The target is a bacterial [histone H3]-lysine(4) N-trimethyltransferase.

Target sequence: MKFWLGKYRPKHPVTTKKGLAGLGLFAENDIPKDDFIIEYKGPLITDEQADEKGGLYLFKVTDTPWTIDGSGRDNTARYINHSCKPNCIAYADGKKIVIYAKKNIKVGEELTYNYGKEYMEDLTCKCPHC

Starting binder: QNYHEEEGPYEAPDDDFLKKLQKDLAELEAELAQTKDKKERKELKKEIRGLKNFIRNVKKQIARAKAAAAAQQ

Predicted complex (target, then binder):
């Protein structure tokens, strides 16, 4: 009997390899638009705790008092690089951040999402569309 | 090099994405109706509950984006 693998059992494997800005995350099969890819995992901490901790992989959950501390080794989503024309998008699902395909993605493509205006004001976009 | 600080998603989900999630939910419910194994039914019920919660949150995000767009006009 077949059962559907929803957003809690990802059906789209990914791998790390050299990407746009050091290590990146890459599709290992074709991913249809609007399919779930991966969760940005980590413990929830308050904004105050995030300010005290600092570090590279703090993901603010918009419109909540929570931040995900994504610095753990089990957070493979931390390797997804920025693009101003991304093929992925991050959505809030309650207190979780989930990554979905924004368009059809072919096997071998690097996964990217837009990091945000404030963050990118101090960085140079390295995607091929800039 | 992978800096994910402060802000979450920039784009709200849209009505087409919501329709896709609702289609996924209908497919899960149809699968549950055809599933007799107790363990598989339990797992399907968990997935259905999670997807229903996500759909509710997506609806809220769409409503907020539409309200914000209206306020800027």
């Amino acid at each position: 009997m077949k059962f559907w693998l929803g957003k809690y059992r990802p059906k789209h494997p990914v791998t790390t390899k050299k990407g746009l800005a050091g290590l990146g995350l890459f599709a290992e099969n074709d991913i249809p638009k609007d399919d779930f890819i991966i969760e940005y995992k980590g413990p929830l901490i308050t904004d105050e705790q995030a300010d005290e901790k600092g570090g590279l992989y703090l993901f603010k959950v918009t419109d909540t008092p929570w931040t995900i501390d994504g610095s753990g080794r089990d957070n493979t989503a931390r390797y997804i690089n920025h693009s101003c024309k991304p093929n992925c998008i991050a959505y809030a699902d309650g207190k979780k951040i989930v990554i979905y395909a924004k368009k059809n993605i072919k096997v071998g493509e690097e996964l990217t999402y837009n990091y945000g205006k404030e963050y990118m004001e101090d960085l140079t976009c390295k995607c091929p569309h800039c | 090099q992978n800096y994910h600080e402060e802000e979450g998603p920039y784009e709200a989900p849209d009505d087409d994405f919501l329709k896709k999630l609702q289609k996924d939910l209908a497919e899960l419910e149809a699968e549950l109706a055809q599933t007799k194994d107790k363990k598989e039914r339990k797992e399907l019920k968990k997935e259905i509950r999670g997807l229903k919660n996500f759909i509710r949150n997506v609806k809220k995000q769409i409503a907020r984006a539409k309200a914000a767009a209206a306020a800027q006009q």

Every structure and binding outcome here is a computed prediction, with no experimental measurement behind it.

Q: What does Y3I/Q61Y do to the starting binder?

A: It is predicted to impair binding, so the starting design remains the baseline. Y3, in the binder's N-terminal loop, has no stable partner, while Q61 in helix 2 hydrogen-bonds to the backbone of target A92. Losing that bond is a plausible cost, but the variant cannot be placed reliably on the target, and neither substitution is tested alone.

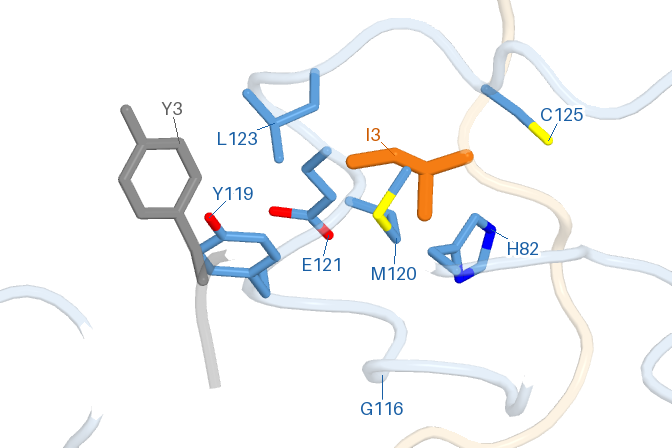
Y3I overlaid on the baseline pose near target Y119, M120 and L123, with the old side chain gray, the new one orange and target residues blue. Dashes in these pictures mark polar contacts in a single prediction; only those that persist from model to model count as bonds in the text.

Q: What happens when E43D/E47D shortens two acidic side chains in helix 2?

A: Predicted affinity stays about the same, and the baseline stands. Both glutamates only graze the target, E43 at R9 and E47 at G6, Y8 and R9. In a shifted pose, binder D43 has no lasting contact and binder D47 rests against target Y8. Keeping the charges while trimming their reach seems to matter little.

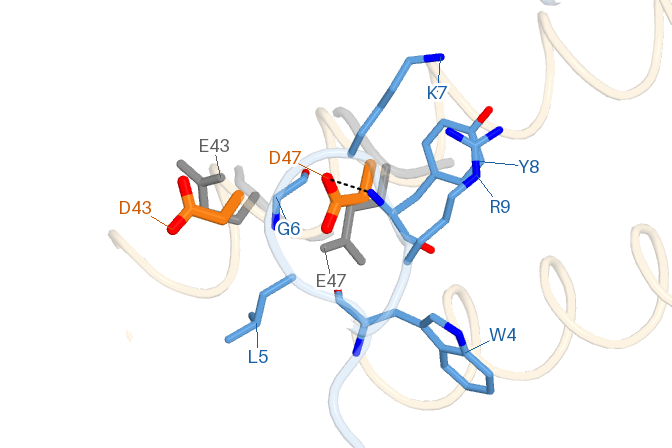
E43D and E47D beside the target segment from W4 to R9.

Q: How does Q1V/H4I/F17Y fare?

A: It underperforms in silico and is dropped. In the baseline's N-terminal loop, Q1 is free and H4 brushes the surface around target L58 and Y115. Binder F17, in helix 1, sits against target D34, Y91 and Y100, where an added hydroxyl might fit poorly. The variant yields no dependable pose, however, so the cause stays open.

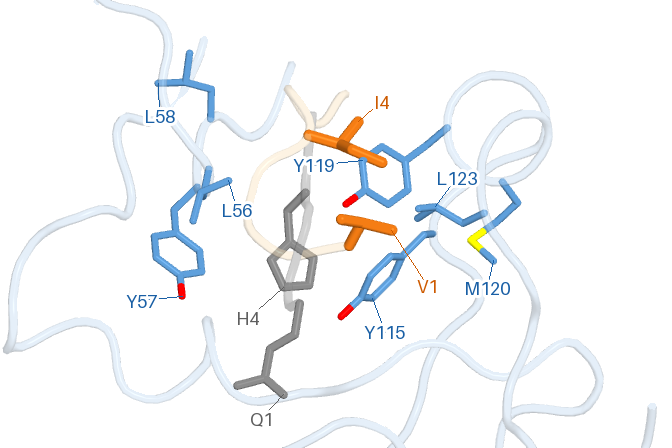
Q1V and H4I overlaid on the baseline pose, with target L58, Y115 and Y119.

Q: What comes of replacing two acids near the N-terminus with E5R/E7Q?

A: Predicted affinity rises, and the pair enters the baseline. Previously, loop residue E5 has no regular partner and strand residue E7 only skims target K60 and T62. Now the pose moves, and binder R5 lies against target Y119 and L123. Binder Q7 pairs its backbone with target L58 and K60, nestles among F59, Y113, Y115 and Y119, and hydrogen-bonds to Y113. Binder H4 also gains a hydrogen bond to target D51, though binder E6 ends up near the like charge of target D47.

A neutral amide probably suits this aromatic pocket better than a carboxylate, which is costly to bury, but the credit belongs to the two substitutions together.

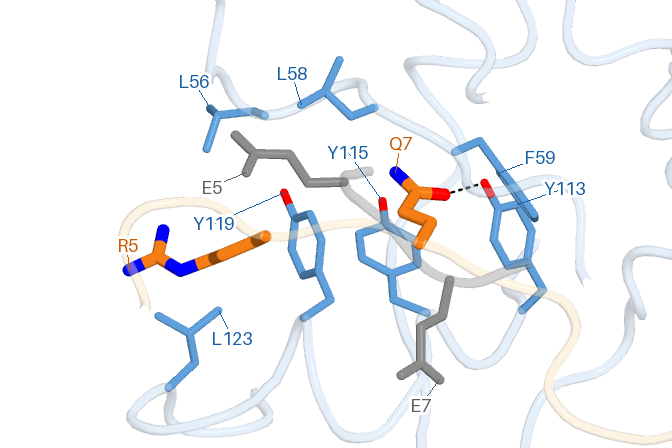
E5R and E7Q near target F59, Y113, Y119 and L123, with the old binder overlaid on the new pose.

Q: Does E6A/E43N/K46G change the picture?

A: This variant is more likely to bind, by the model, and all three substitutions carry forward. On the binder's strand, E6 touches target L58 and K60 and hydrogen-bonds to T67, whereas A6 keeps only the L58 contact. In helix 2, E43 leans on target W4 while N43 merely grazes F3 and W4. The unengaged K46 becomes a glycine that brushes target G6 and K7.

Binder H4 also loses target D51, and binder F54 loses V98. Relieving the repulsion between binder E6 and target D47 may outweigh these losses, although the trial does not isolate that effect.

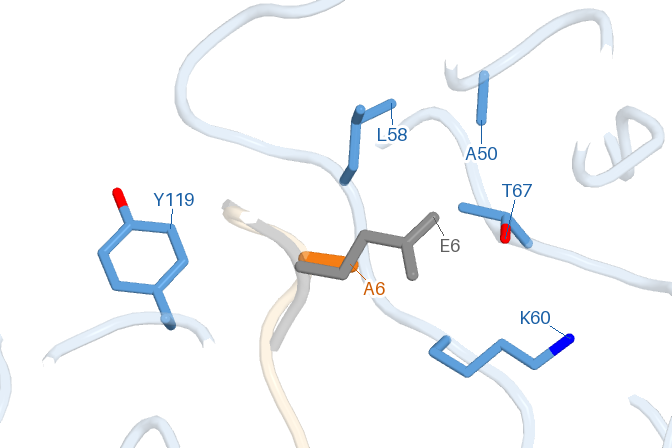
E6A with target L58, K60 and T67.

Q: What does one extra hydroxyl, F54Y, do in helix 2?

A: Predicted affinity falls sharply, so F54 stays. Its ring sits against target Y91, D93 and Y100, and with tyrosine there is no reliable bound arrangement. The site may lack the room or the hydrogen-bond geometry that a buried hydroxyl needs.

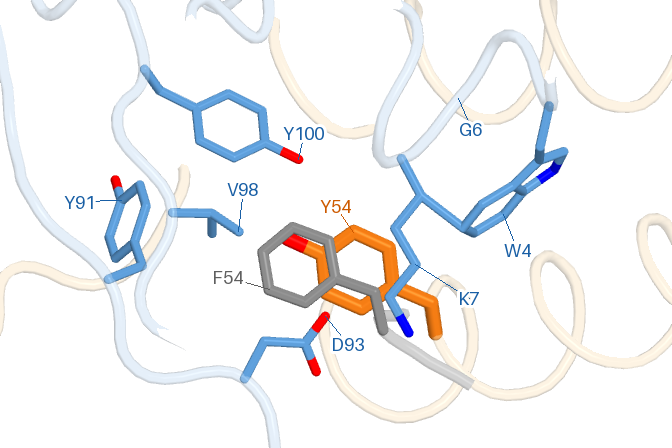
F54Y with target Y91, D93, V98 and Y100.

Q: How about Y10L, in the loop after the binder's strand?

A: It outperforms the baseline in silico and replaces it. Y10 contacts target F59, A90, A92 and I97, whereas L10 lies against N114 and G116 in a shifted pose. The strand pairing changes too: binder A6 now makes backbone hydrogen bonds with target L58 and K60 and touches Y115, while binder Q7 gives up its L58 bond and F59 contact. The benefit may come from this reseating of the strand as much as from the leucine's own contacts.

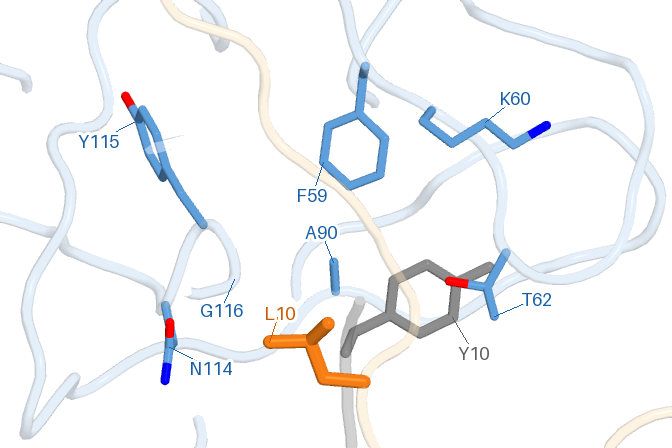
Y10L with target F59, A90, N114 and G116.

Q: What if G8Q gives the strand's glycine a side chain?

A: The substitution is predicted to impair binding severely and is not kept. G8 pairs its backbone with target K60 and T62. Q8 reaches target F59, V61, Y91 and I97 and still hydrogen-bonds to T62, but the backbone pairing is gone. Binder P9 also loses its hold on target T62 and A92, and binder L10 loses N114. Glycine probably allows a close approach that extra side-chain contacts cannot replace.

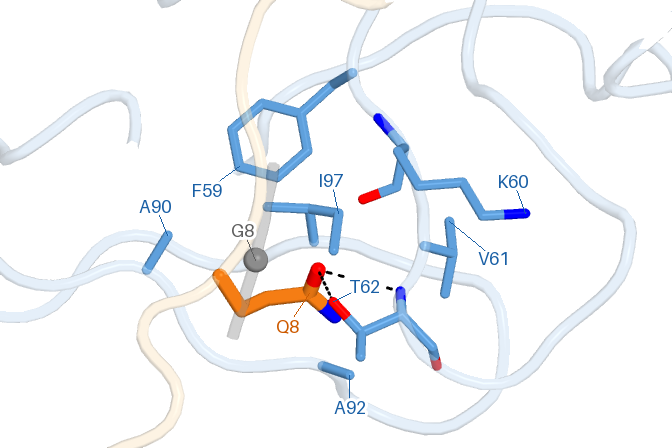
G8Q with target F59, K60, V61 and T62.

Q: Where does A6V/E31T leave the design?

A: Less likely to bind, by the model, so the baseline holds. V6 preserves the alanine's backbone bonds and aromatic neighbors and adds target Y119. In helix 1, E31 forms a salt bridge with target R9, while T31 finds no consistent partner. The lost bridge is the more visible cost, though the bulkier valine could contribute.

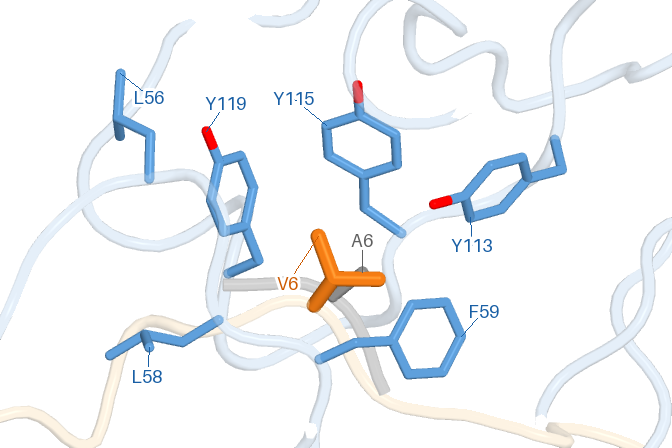
A6V with target F59, Y113, Y115 and Y119.

Q: What is the effect of P13S, in the loop leading into helix 1?

A: It underperforms by a wide margin in silico and is discarded. P13 rests on target Y91, but S13 only brushes K33. The pose changes, and despite new contacts at the binder's N-terminus, A6 loses its backbone bonds to target L58 and K60. Proline likely supplies both a nonpolar face for Y91 and the stiffness that keeps the strand aligned.

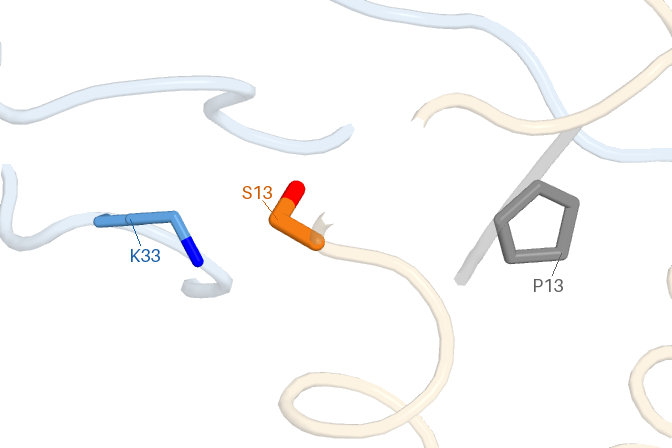
P13S near target K33, with the old binder overlaid on the new pose.

Q: How does the model treat R5V/P9L/E47Q?

A: Predicted affinity drops steeply, and none of the three is kept. Binder R5 forms a salt bridge with target D51 and touches L58 and Y119, of which valine retains only Y119. P9 contacts target T62 and A92, whereas L9 pairs its backbone with N114. In helix 2, E47 touches target W4 and forms a salt bridge with R9, while Q47 just skims W4 and Y8.

The pose also shifts, breaking the strand pairing of binder A6. Any of these losses could matter.

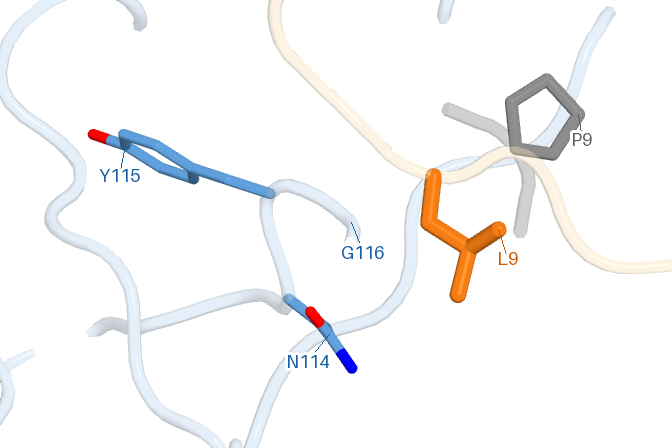
P9L near target N114, Y115 and G116, with the old binder overlaid on the new pose.

Q: What happens with an aromatic ring in helix 2, E47F?

A: It is predicted to improve binding and joins the baseline. The glutamate's salt bridge to target R9 and contact with W4 give way to a ring lying against target G6, Y8, R9 and P10. Elsewhere, binder L28 meets target R9, binder N43 meets L5, and binder N53 hydrogen-bonds to D93. A broad nonpolar face appears to suit this target loop, perhaps because binder E31 already offers R9 a countercharge.

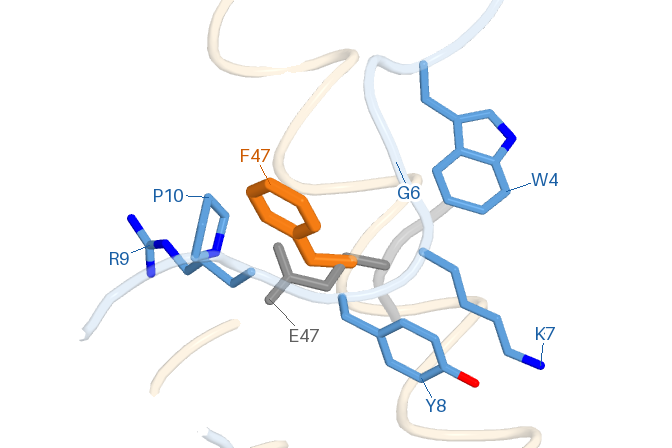
E47F with target G6, Y8, R9 and P10.

Q: What follows from R5K/L10Y/G50E?

A: The variant is much less likely to bind, by the model, and the baseline is unchanged. K5 keeps the positive charge but loses arginine's salt bridge to target D51, making only glancing contacts. Y10 touches target N114 and G116 just as L10 does. In helix 2, G50 grazes target K7, while E50 reaches K2. The pose moves, and binder G8 and P9 lose backbone bonds to target K60 and T62, respectively. The strand seems loosened, but no single substitution can be blamed.

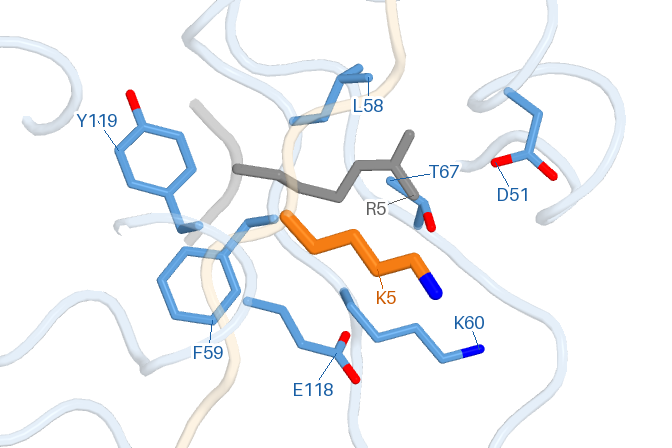
R5K with target D51, L58, K60 and Y119.

Q: Does it matter if L28V trims a side chain in helix 1?

A: Yes, predicted affinity falls a long way, so leucine stays. L28 reaches target R9, while V28 makes no sustained contact. Valine is shorter and less favorable in a helix, and both properties may count. The one lost contact does not by itself explain so large a drop.

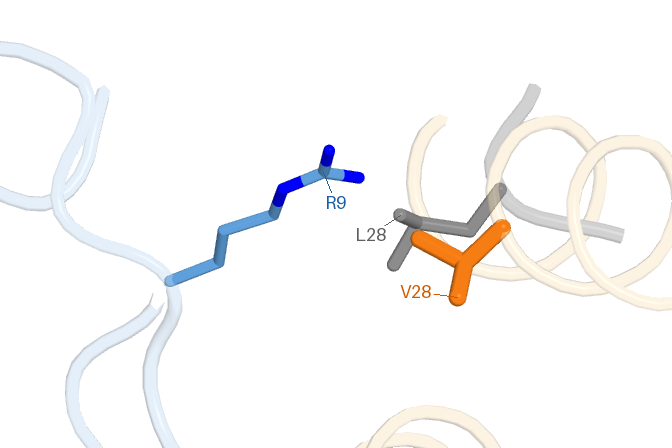
L28V with target R9.

Q: What about a polar side chain in helix 1, F17Q?

A: It underperforms in silico and is set aside. Q17 touches the same target residues as F17, namely D34, Y91 and Y100, and even adds a hydrogen bond to the D34 backbone. Meanwhile, binder N43 loses target L5 and binder N53 loses its bond to D93. An aromatic ring probably complements the two tyrosines better than a flexible amide does.

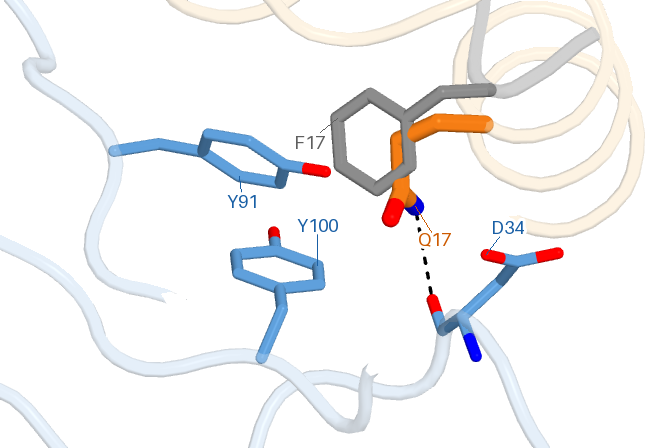
F17Q with target D34, Y91 and Y100.

Q: How does Y3R play out in the N-terminal loop?

A: Predicted binding is essentially unchanged, and the baseline keeps Y3. The tyrosine only brushes target G55, and the arginine has no fixed partner. Binder R5 and A6 shed some contacts while binder P9 gains target I97. Position 3 appears to contribute little directly.

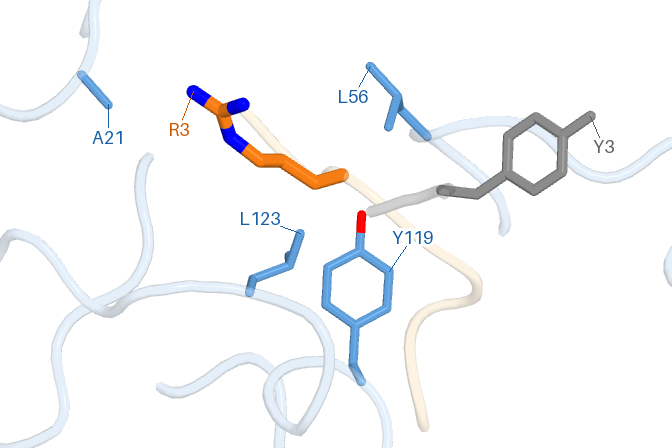
Y3R with target L56, Y119 and L123, with the old binder overlaid on the new pose.

Q: What does E31K/F54G, one substitution in each helix, do?

A: It is predicted to impair binding heavily and is rejected. In the baseline, E31 forms a salt bridge with target R9, and F54 fits against target Y91, D93, V98 and Y100. The variant has no trustworthy pose to inspect. Reversing a charge beside an arginine and removing a well-packed ring are both plausible causes.

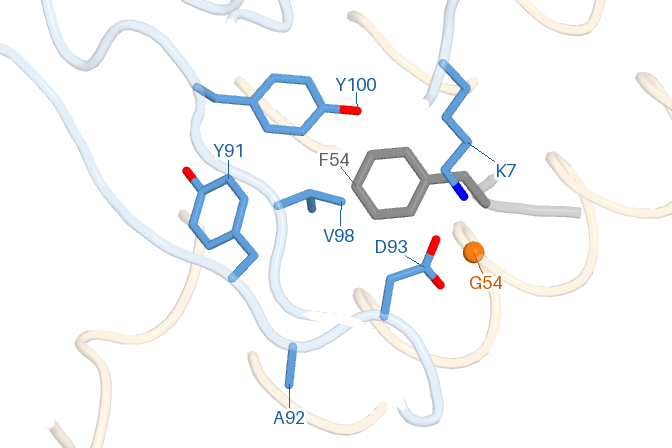
F54G with target Y91, D93, V98 and Y100.

Q: How does A6T/F54P compare with the baseline?

A: It is far less likely to bind, by the model, and is not adopted. In a shifted pose, T6 hydrogen-bonds to target T62 in place of alanine's backbone pairing with L58 and K60, and binder R5 loses its salt bridge to D51. Of the phenylalanine's target contacts, P54 retains only D93, and proline may also distort helix 2. Either substitution could account for the result.

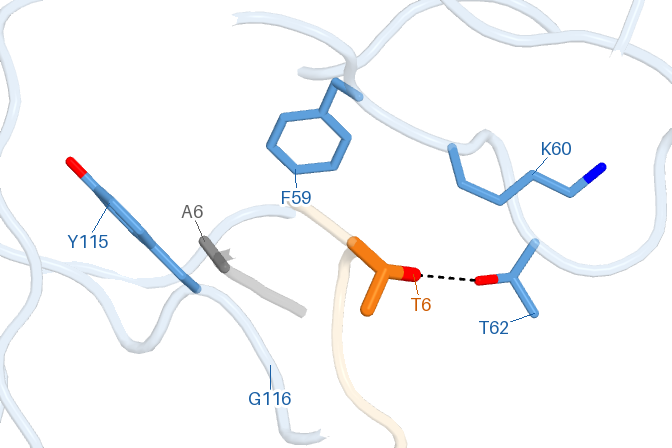
A6T near target F59, K60 and T62, with the old binder overlaid on the new pose.

The best design overall carries E5R/E6A/E7Q/Y10L/E43N/K46G/E47F. It far outperforms the starting binder in silico, and its interface is predicted with confidence.

Final binder: QNYHRAQGPLEAPDDDFLKKLQKDLAELEAELAQTKDKKERKNLKGFIRGLKNFIRNVKKQIARAKAAAAAQQ

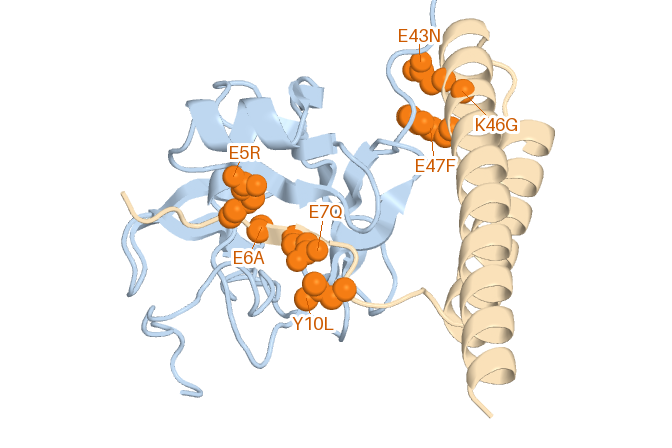
The whole final complex, with the target pale blue, the binder pale orange and side chains that differ from the start as orange spheres.

For this target, the predictions favor a short binder strand that pairs its backbone with target L58, K60, T62 and Y115. The preferred strand has a small alanine at position 6, a neutral glutamine at 7 and glycine at 8. Around it, binder R5 reaches target D51, L10 lies against target N114 and G116, and the prolines at 9 and 13 rest on target A92 and Y91. Positions 8, 10 and 13 are tested individually, while the evidence for the others comes from combined substitutions.

On the helices, the predictions favor phenylalanines at 17 and 54 against target Y91 and Y100. The target loop around R9 is best served by an aromatic ring at binder position 47, a leucine at 28 and probably an acid at 31.

The changes to avoid, by the model, are a bulky side chain at 8, loss of the proline at 13, a shorter side chain at 28, and polar replacements at 17 or 54, where even an added hydroxyl on F54 is costly. New contacts are a poor trade when they come at the expense of the strand's backbone pairing or the nonpolar fit of the helices.